Tuning a nanobody against Carnobacterium serine acetyltransferase

The target, serine acetyltransferase from Carnobacterium (possibly one domain of it): MGTAIGSGAQFKSPPILRHGLNGIVISHYAKIGRDCELFQNVTIAQDGPNKKAAEIGDNCSIGAGAVILAVTIGDNVKIGANAVVIKDVPSNCTVVGNPGKIV

The starting nanobody: EVQLQASGGGLVQAGGSLRLSCAASRSSLRILGMGWYRQAPGKQRELVASIFINGRTVYPDSVKGRFAISRDNAENTVYLQMNSLKPEDTAVYYCNTLVSTGVLFWGQGTQVTVSS

Modelled complex:
Amino acid sequence: MGTAIGSGAQFKSPPILRHGLNGIVISHYAKIGRDCELFQNVTIAQDGPNKKAAEIGDNCSIGAGAVILAVTIGDNVKIGANAVVIKDVPSNCTVVGNPGKIV
Amino acid sequence: EVQLQASGGGLVQAGGSLRLSCAASRSSLRILGMGWYRQAPGKQRELVASIFINGRTVYPDSVKGRFAISRDNAENTVYLQMNSLKPEDTAVYYCNTLVSTGVLFWGQGTQVTVSS
């Protein structure tokens, strides 16, 4: 079980880590807004060495085991456990499933 | 850095099957997942299948039940079994890998053409 937080990852405020850094992987260029909750085994990816990475807004909750690819996620978004988010998500939405779908 | 070699594309009649393979080069980086995407002319690249290190698989509705992704645990190789192929499955298929730094690496594409 590994943890990696890329040196270039940007957080507007420290994330709320419900289970510490257990299994969390955040790519070098990820941008994460304020007051986001990250559960265990969350992966926030970047798309190749060209530095395209996830941008996540404020007040998001990212459930355990979720994988977020290099997409744009708005504010106040809830990502369900084990969801695989492959498309942009507007603010104020809940996303569940494999692949992630707005409910 | 991970290099990916995809193979197995070709021409097949509708209703037929193909098996794609993709081998990842050896690296000090741990492979967290591997997957297949496809891109048809004039369309965006879309997910076809992913498999993660914990065995979890992901399929969009358009291929669910027809395609199966599998991984050779010893060789960092992923396979895509494509059954009941339709002309709309015609595309260039790309494999990728998600590594321990959170980076996705992409292979070169292999053409799949399904004739009616």

Numbering runs sequentially along each chain, with no antibody scheme. At the site, the binder's CDR3 lies along target residues Gln46 to Pro49, with backbone hydrogen bonds to Gln46 and Gly48. CDR1 meets target Val25, while CDR2 and the framework cover a patch including target Val67, Asn82, Val84 and Ile86. Every structure and effect described here is computed, not measured.

Following Thr101Arg in CDR3, the complex is predicted to be much more stable. The threonine only grazes target Val25, Ile26 and Ser27, whereas the arginine rests against target His28 and makes a backbone-to-backbone hydrogen bond with it. The pose shifts too: binder Gln44 picks up target Ile86, Lys87 and Pro99, while binder Phe52 leaves target Val67 and binder Arg56 leaves target Asn82. The benefit may owe as much to this reseating as to the longer side chain. This becomes the running best.

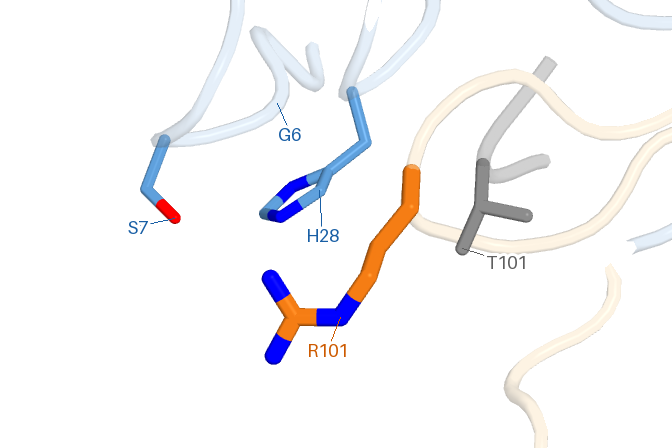
Thr101Arg near target Gly6, Ser7 and His28, with the old side chain gray, the new one orange and target residues blue. Dashes in these pictures mark polar contacts in a single prediction; the description keeps to bonds found in a majority of the models.

The Val103Ser variant is expected to lose a great deal of affinity. Binder Val103 sits against target Gln46 and Gly48. Serine keeps touching Gln46 and hydrogen bonds to it, but lets go of Gly48, and binder Trp106 loses its hydrogen bond to target Asp47. The new polar contact apparently cannot repay these losses, so valine stays.

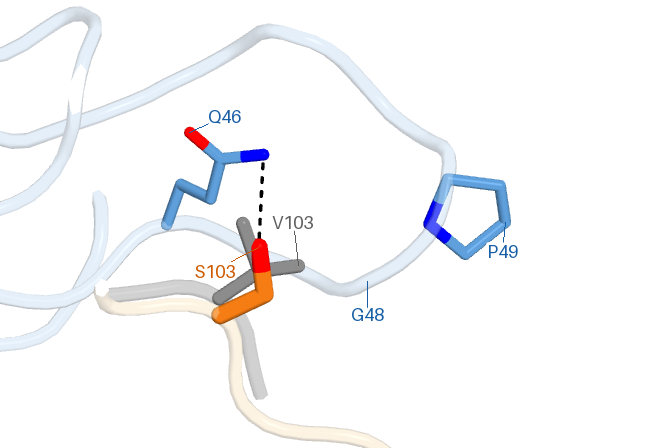
Val103Ser beside target Gln46, Gly48 and Pro49.

The Gly102His variant is modelled as a far worse binder than the running best. Binder Gly102 hydrogen bonds through its backbone to that of target Gln46, and with histidine there the binder cannot be placed reliably. A ring may be hard to fit where the two main chains come so close.

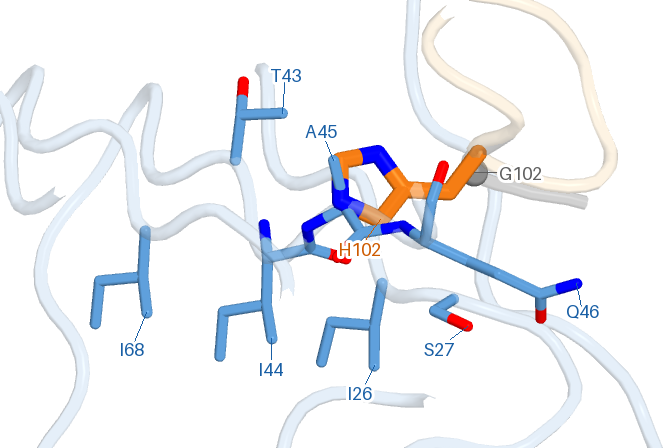
Gly102His laid onto the earlier pose, among target Ile26, Ser27, Thr43 and Gln46.

Per the model, Leu32Val in CDR1 probably boosts affinity. The leucine leans on target Val25, the shorter valine only brushes it, and binder Arg101 loses its backbone hydrogen bond to target His28. Those losses do not explain a gain. Val32 joins Arg101 in the running best.

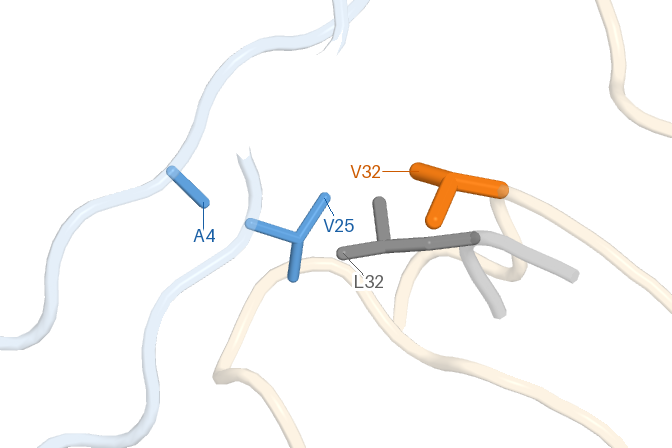
Leu32Val next to target Ala4 and Val25.

Combining Ser100Asn with Leu104Tyr makes for a much worse predicted binder, with no dependable pose. Binder Ser100 lies at the fringe of target Ala4 and Val25. Binder Leu104 is more engaged, resting on target Ala45 while its backbone bonds to Gln46 and Gly48. A bulky tyrosine could disturb that pairing, but the two mutations cannot be separated here.

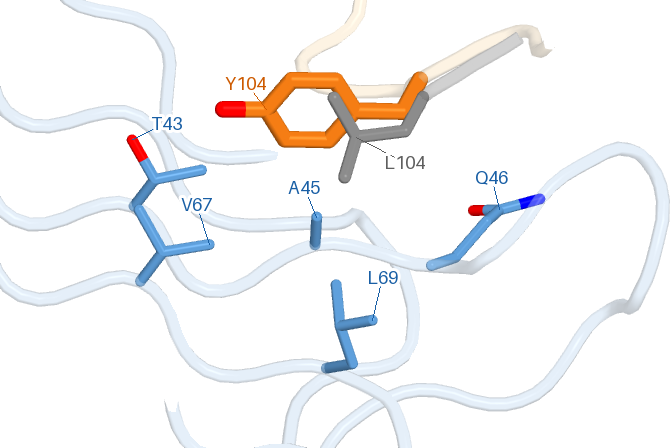
Leu104Tyr laid onto the earlier pose, near target Thr43, Ala45, Val67 and Leu69.

With Val103Ser, now alongside Val32, the modelled interaction loses considerable strength against the running best. Serine hydrogen bonds to target Gln46 but gives up the valine's packing against Gln46 and Gly48. Binder Arg101 regains its backbone bond to target His28, to no avail. In both backgrounds, nonpolar contact seems worth more at 103 than a hydroxyl.

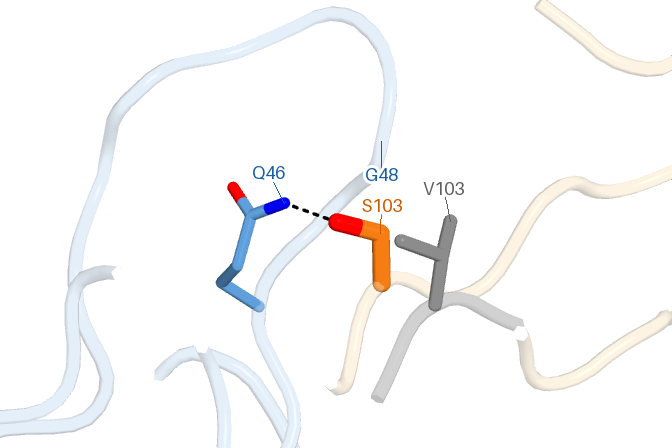
Val103Ser beside target Gln46 and Gly48.

Following Leu104Ser, the computed complex is far less stable, and its arrangement becomes uncertain. In principle serine could make the same backbone bonds to target Gln46 and Gly48, but it offers little to replace the leucine's cover of target Ala45. That suggests the backbone pairing needs support from a hydrophobic side chain.

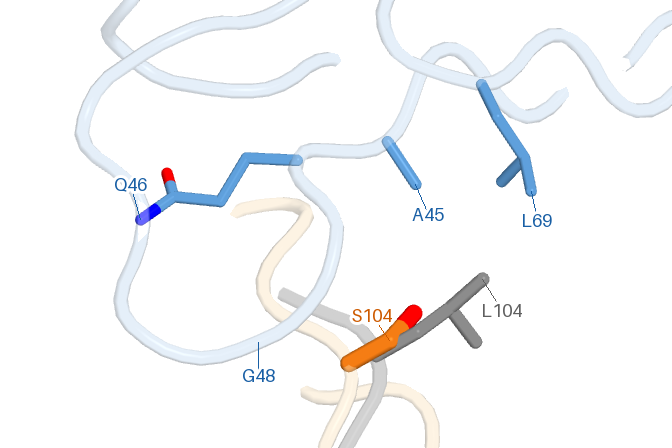
Leu104Ser laid onto the earlier pose, with target Ala45, Gln46, Gly48 and Leu69.

The Arg56Gln variant, in CDR2, is predicted to lose much of its affinity. In the running best, binder Arg56 lies against target Asn41. Glutamine is polar but shorter and uncharged, and no convincing complex forms with it.

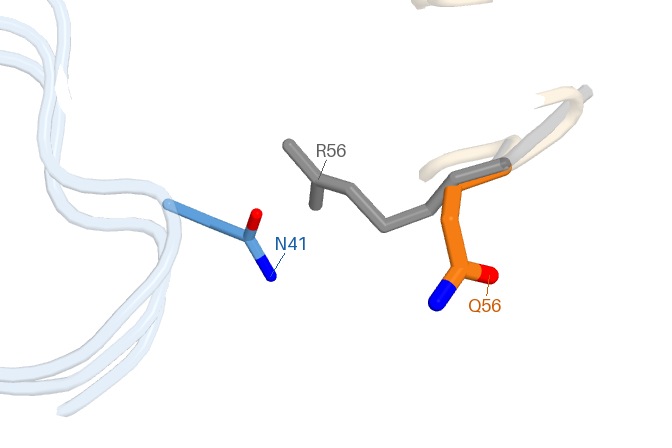
Arg56Gln laid onto the earlier pose, by target Asn41.

The Arg56Asn variant comes out in the model as a far worse binder than the running best, again without a settled pose. Asparagine is shorter still and may not reach target Asn41, though that contact alone hardly accounts for so large a drop.

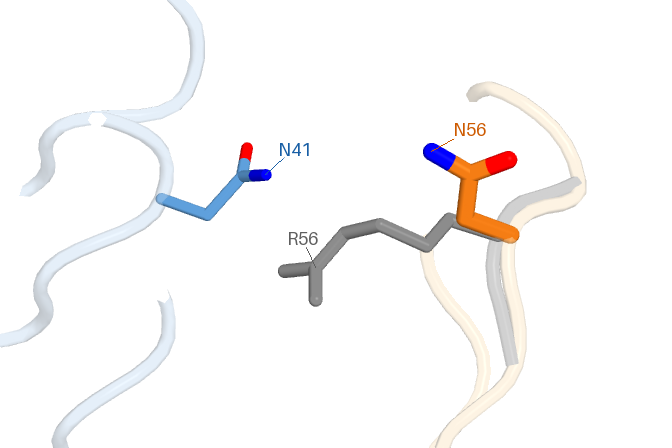
Arg56Asn laid onto the earlier pose, by target Asn41.

Per the model, Arg30Lys together with Gly102Pro probably lowers affinity sharply, leaving the binder's position unclear. Binder Arg30, in CDR1, has no consistent target contact, and lysine keeps its charge. Proline stiffens the chain and removes the backbone NH just where Gly102 pairs with target Gln46. It is the likelier cause, though it is not tested alone.

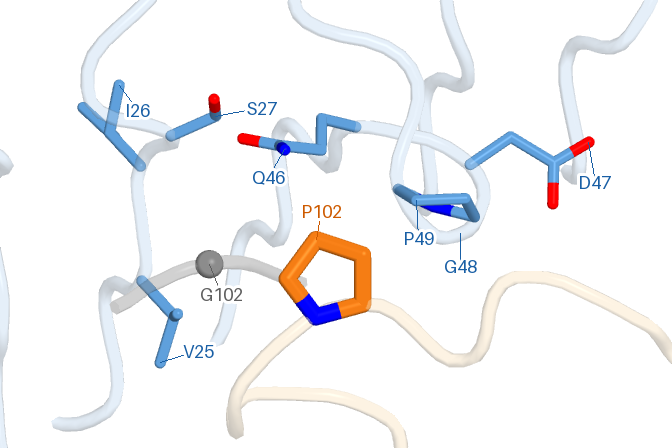
Gly102Pro laid onto the earlier pose, near target Val25 to Ser27 and Gln46 to Pro49.

Pairing Val99Thr with Leu104Met makes for a better predicted binder. At binder position 99, valine and threonine both merely skim target Val25. Met104 keeps the leucine's contact with target Ala45 and the backbone bonds to Gln46 and Gly48, and it also reaches target Leu69. In the framework, binder Arg45 gains a salt bridge with target Asp47. A long, flexible, nonpolar side chain plausibly suits the Ala45 and Leu69 surface, but neither mutation can be credited alone. Both enter the running best.

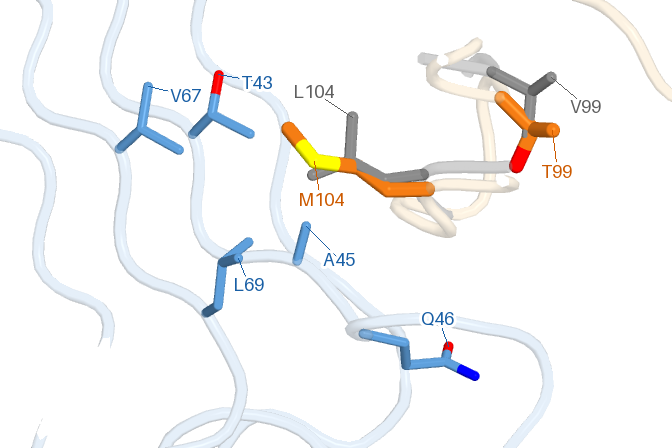
Leu104Met and Val99Thr, with target Thr43, Ala45, Gln46, Val67 and Leu69.

The predicted interaction of the Arg56Ile variant is much weaker than that of the running best. A branched hydrocarbon replaces the arginine against target Asn41, and the binder finds no reliable seat. Since both amides fare as poorly, arginine's reach or charge may be what matters.

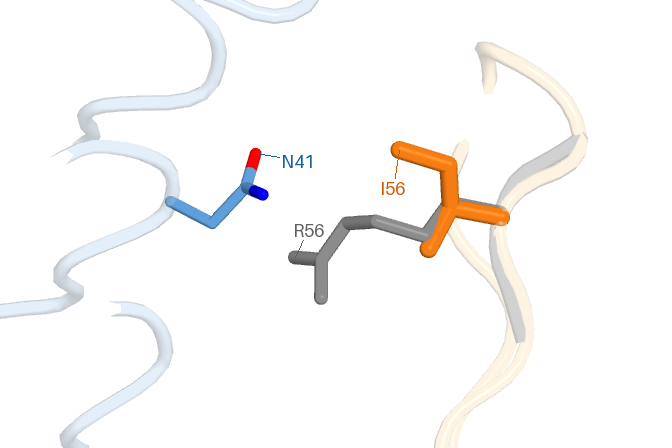
Arg56Ile laid onto the earlier pose, by target Asn41.

Following Leu98Phe in CDR3, the complex is expected to be far less stable. Binder Leu98 nestles against target Val25 and Thr43, while the phenylalanine version yields no trustworthy structure. Both residues are hydrophobic, so the ring's size or shape is the probable problem.

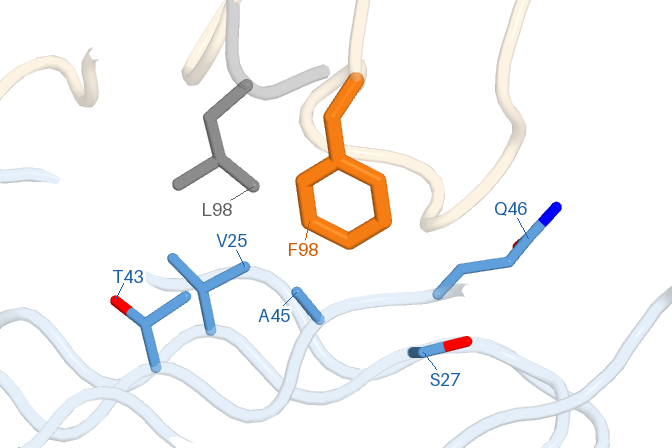
Leu98Phe near target Val25, Ser27, Thr43 and Ala45.

The variant carrying Asn54Ala and Gly102Asn is predicted to lose affinity heavily, and its pose is unresolved. Binder Asn54, in CDR2, makes only glancing contact with target Met1, whereas Gly102 holds a backbone bond to target Gln46. Adding a side chain at 102 is the stronger suspect, although the alanine may contribute.

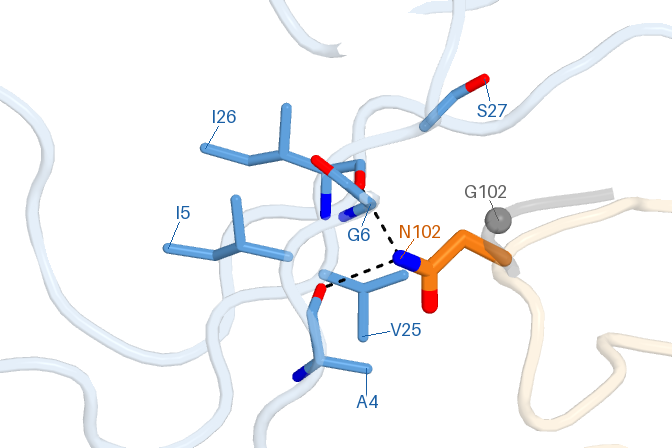
Gly102Asn near target Ala4 to Gly6 and Val25 to Ser27.

The variant with Val32Ile and Gly102Thr is computed to be a much worse binder than the running best. Binder Ile32 brushes target Gly2 and Ala4 as well as the Val25 that valine skims. Thr102 keeps the backbone bond to target Gln46 and adds packing against Ala4, Val25, Ile26 and Ser27. However, the pose moves and binder Arg45 loses its salt bridge to target Asp47. Either mutation may be pushing the binder out of place, so extra contact need not mean a better fit.

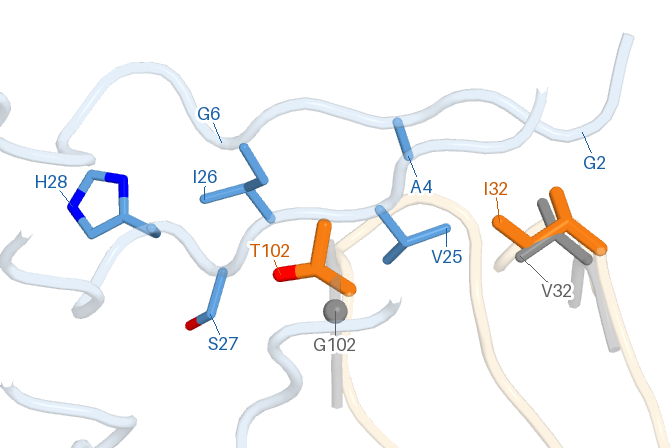
Gly102Thr and Val32Ile among target Gly2, Ala4, Val25, Ile26 and Ser27.

Per the model, Met104His probably lowers affinity severely, and no clear binding mode remains. The methionine spans target Ala45 and Leu69, and a rigid, polar ring is presumably a poor match for those nonpolar side chains.

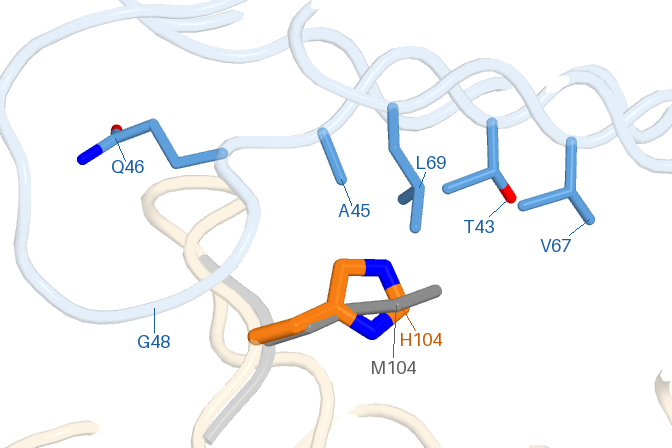
Met104His laid onto the earlier pose, near target Ala45, Gln46, Gly48 and Leu69.

The best design overall carries Leu32Val, Val99Thr, Thr101Arg and Leu104Met. It is predicted to bind far better than the start, with a confidently modelled interface.

Its sequence: EVQLQASGGGLVQAGGSLRLSCAASRSSLRIVGMGWYRQAPGKQRELVASIFINGRTVYPDSVKGRFAISRDNAENTVYLQMNSLKPEDTAVYYCNTLTSRGVMFWGQGTQVTVSS

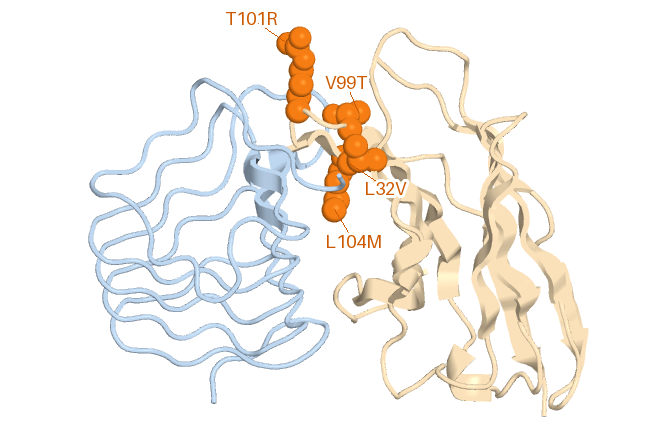
The final complex, with the target pale blue, the binder pale orange and the side chains that differ from the start as orange spheres.

For this target, the predictions favor a CDR3 that pairs its backbone with target Gln46 and Gly48 and surrounds that pairing with aliphatic side chains. In the binder, that means glycine at 102, valine at 103 against target Gln46, methionine or leucine at 104 over Ala45, and leucine at 98 against Val25 and Thr43. They also favor arginine at 101, arginine at 56 beside target Asn41, and valine over leucine at 32.

The rest of the modelled interface is not probed directly. Binder Phe105 rests on target Pro49, binder Arg45 and Trp106 hold target Asp47, and binder Gln44, Glu46 and Leu47 cover target Val84, Lys87, Asn98 and Pro99.

The predictions argue against serine at 103, small or ring-bearing polar residues at 104, phenylalanine at 98, and shorter neutral residues at 56. Every variant with a side chain at 102 also fares much worse, though only histidine is tested alone.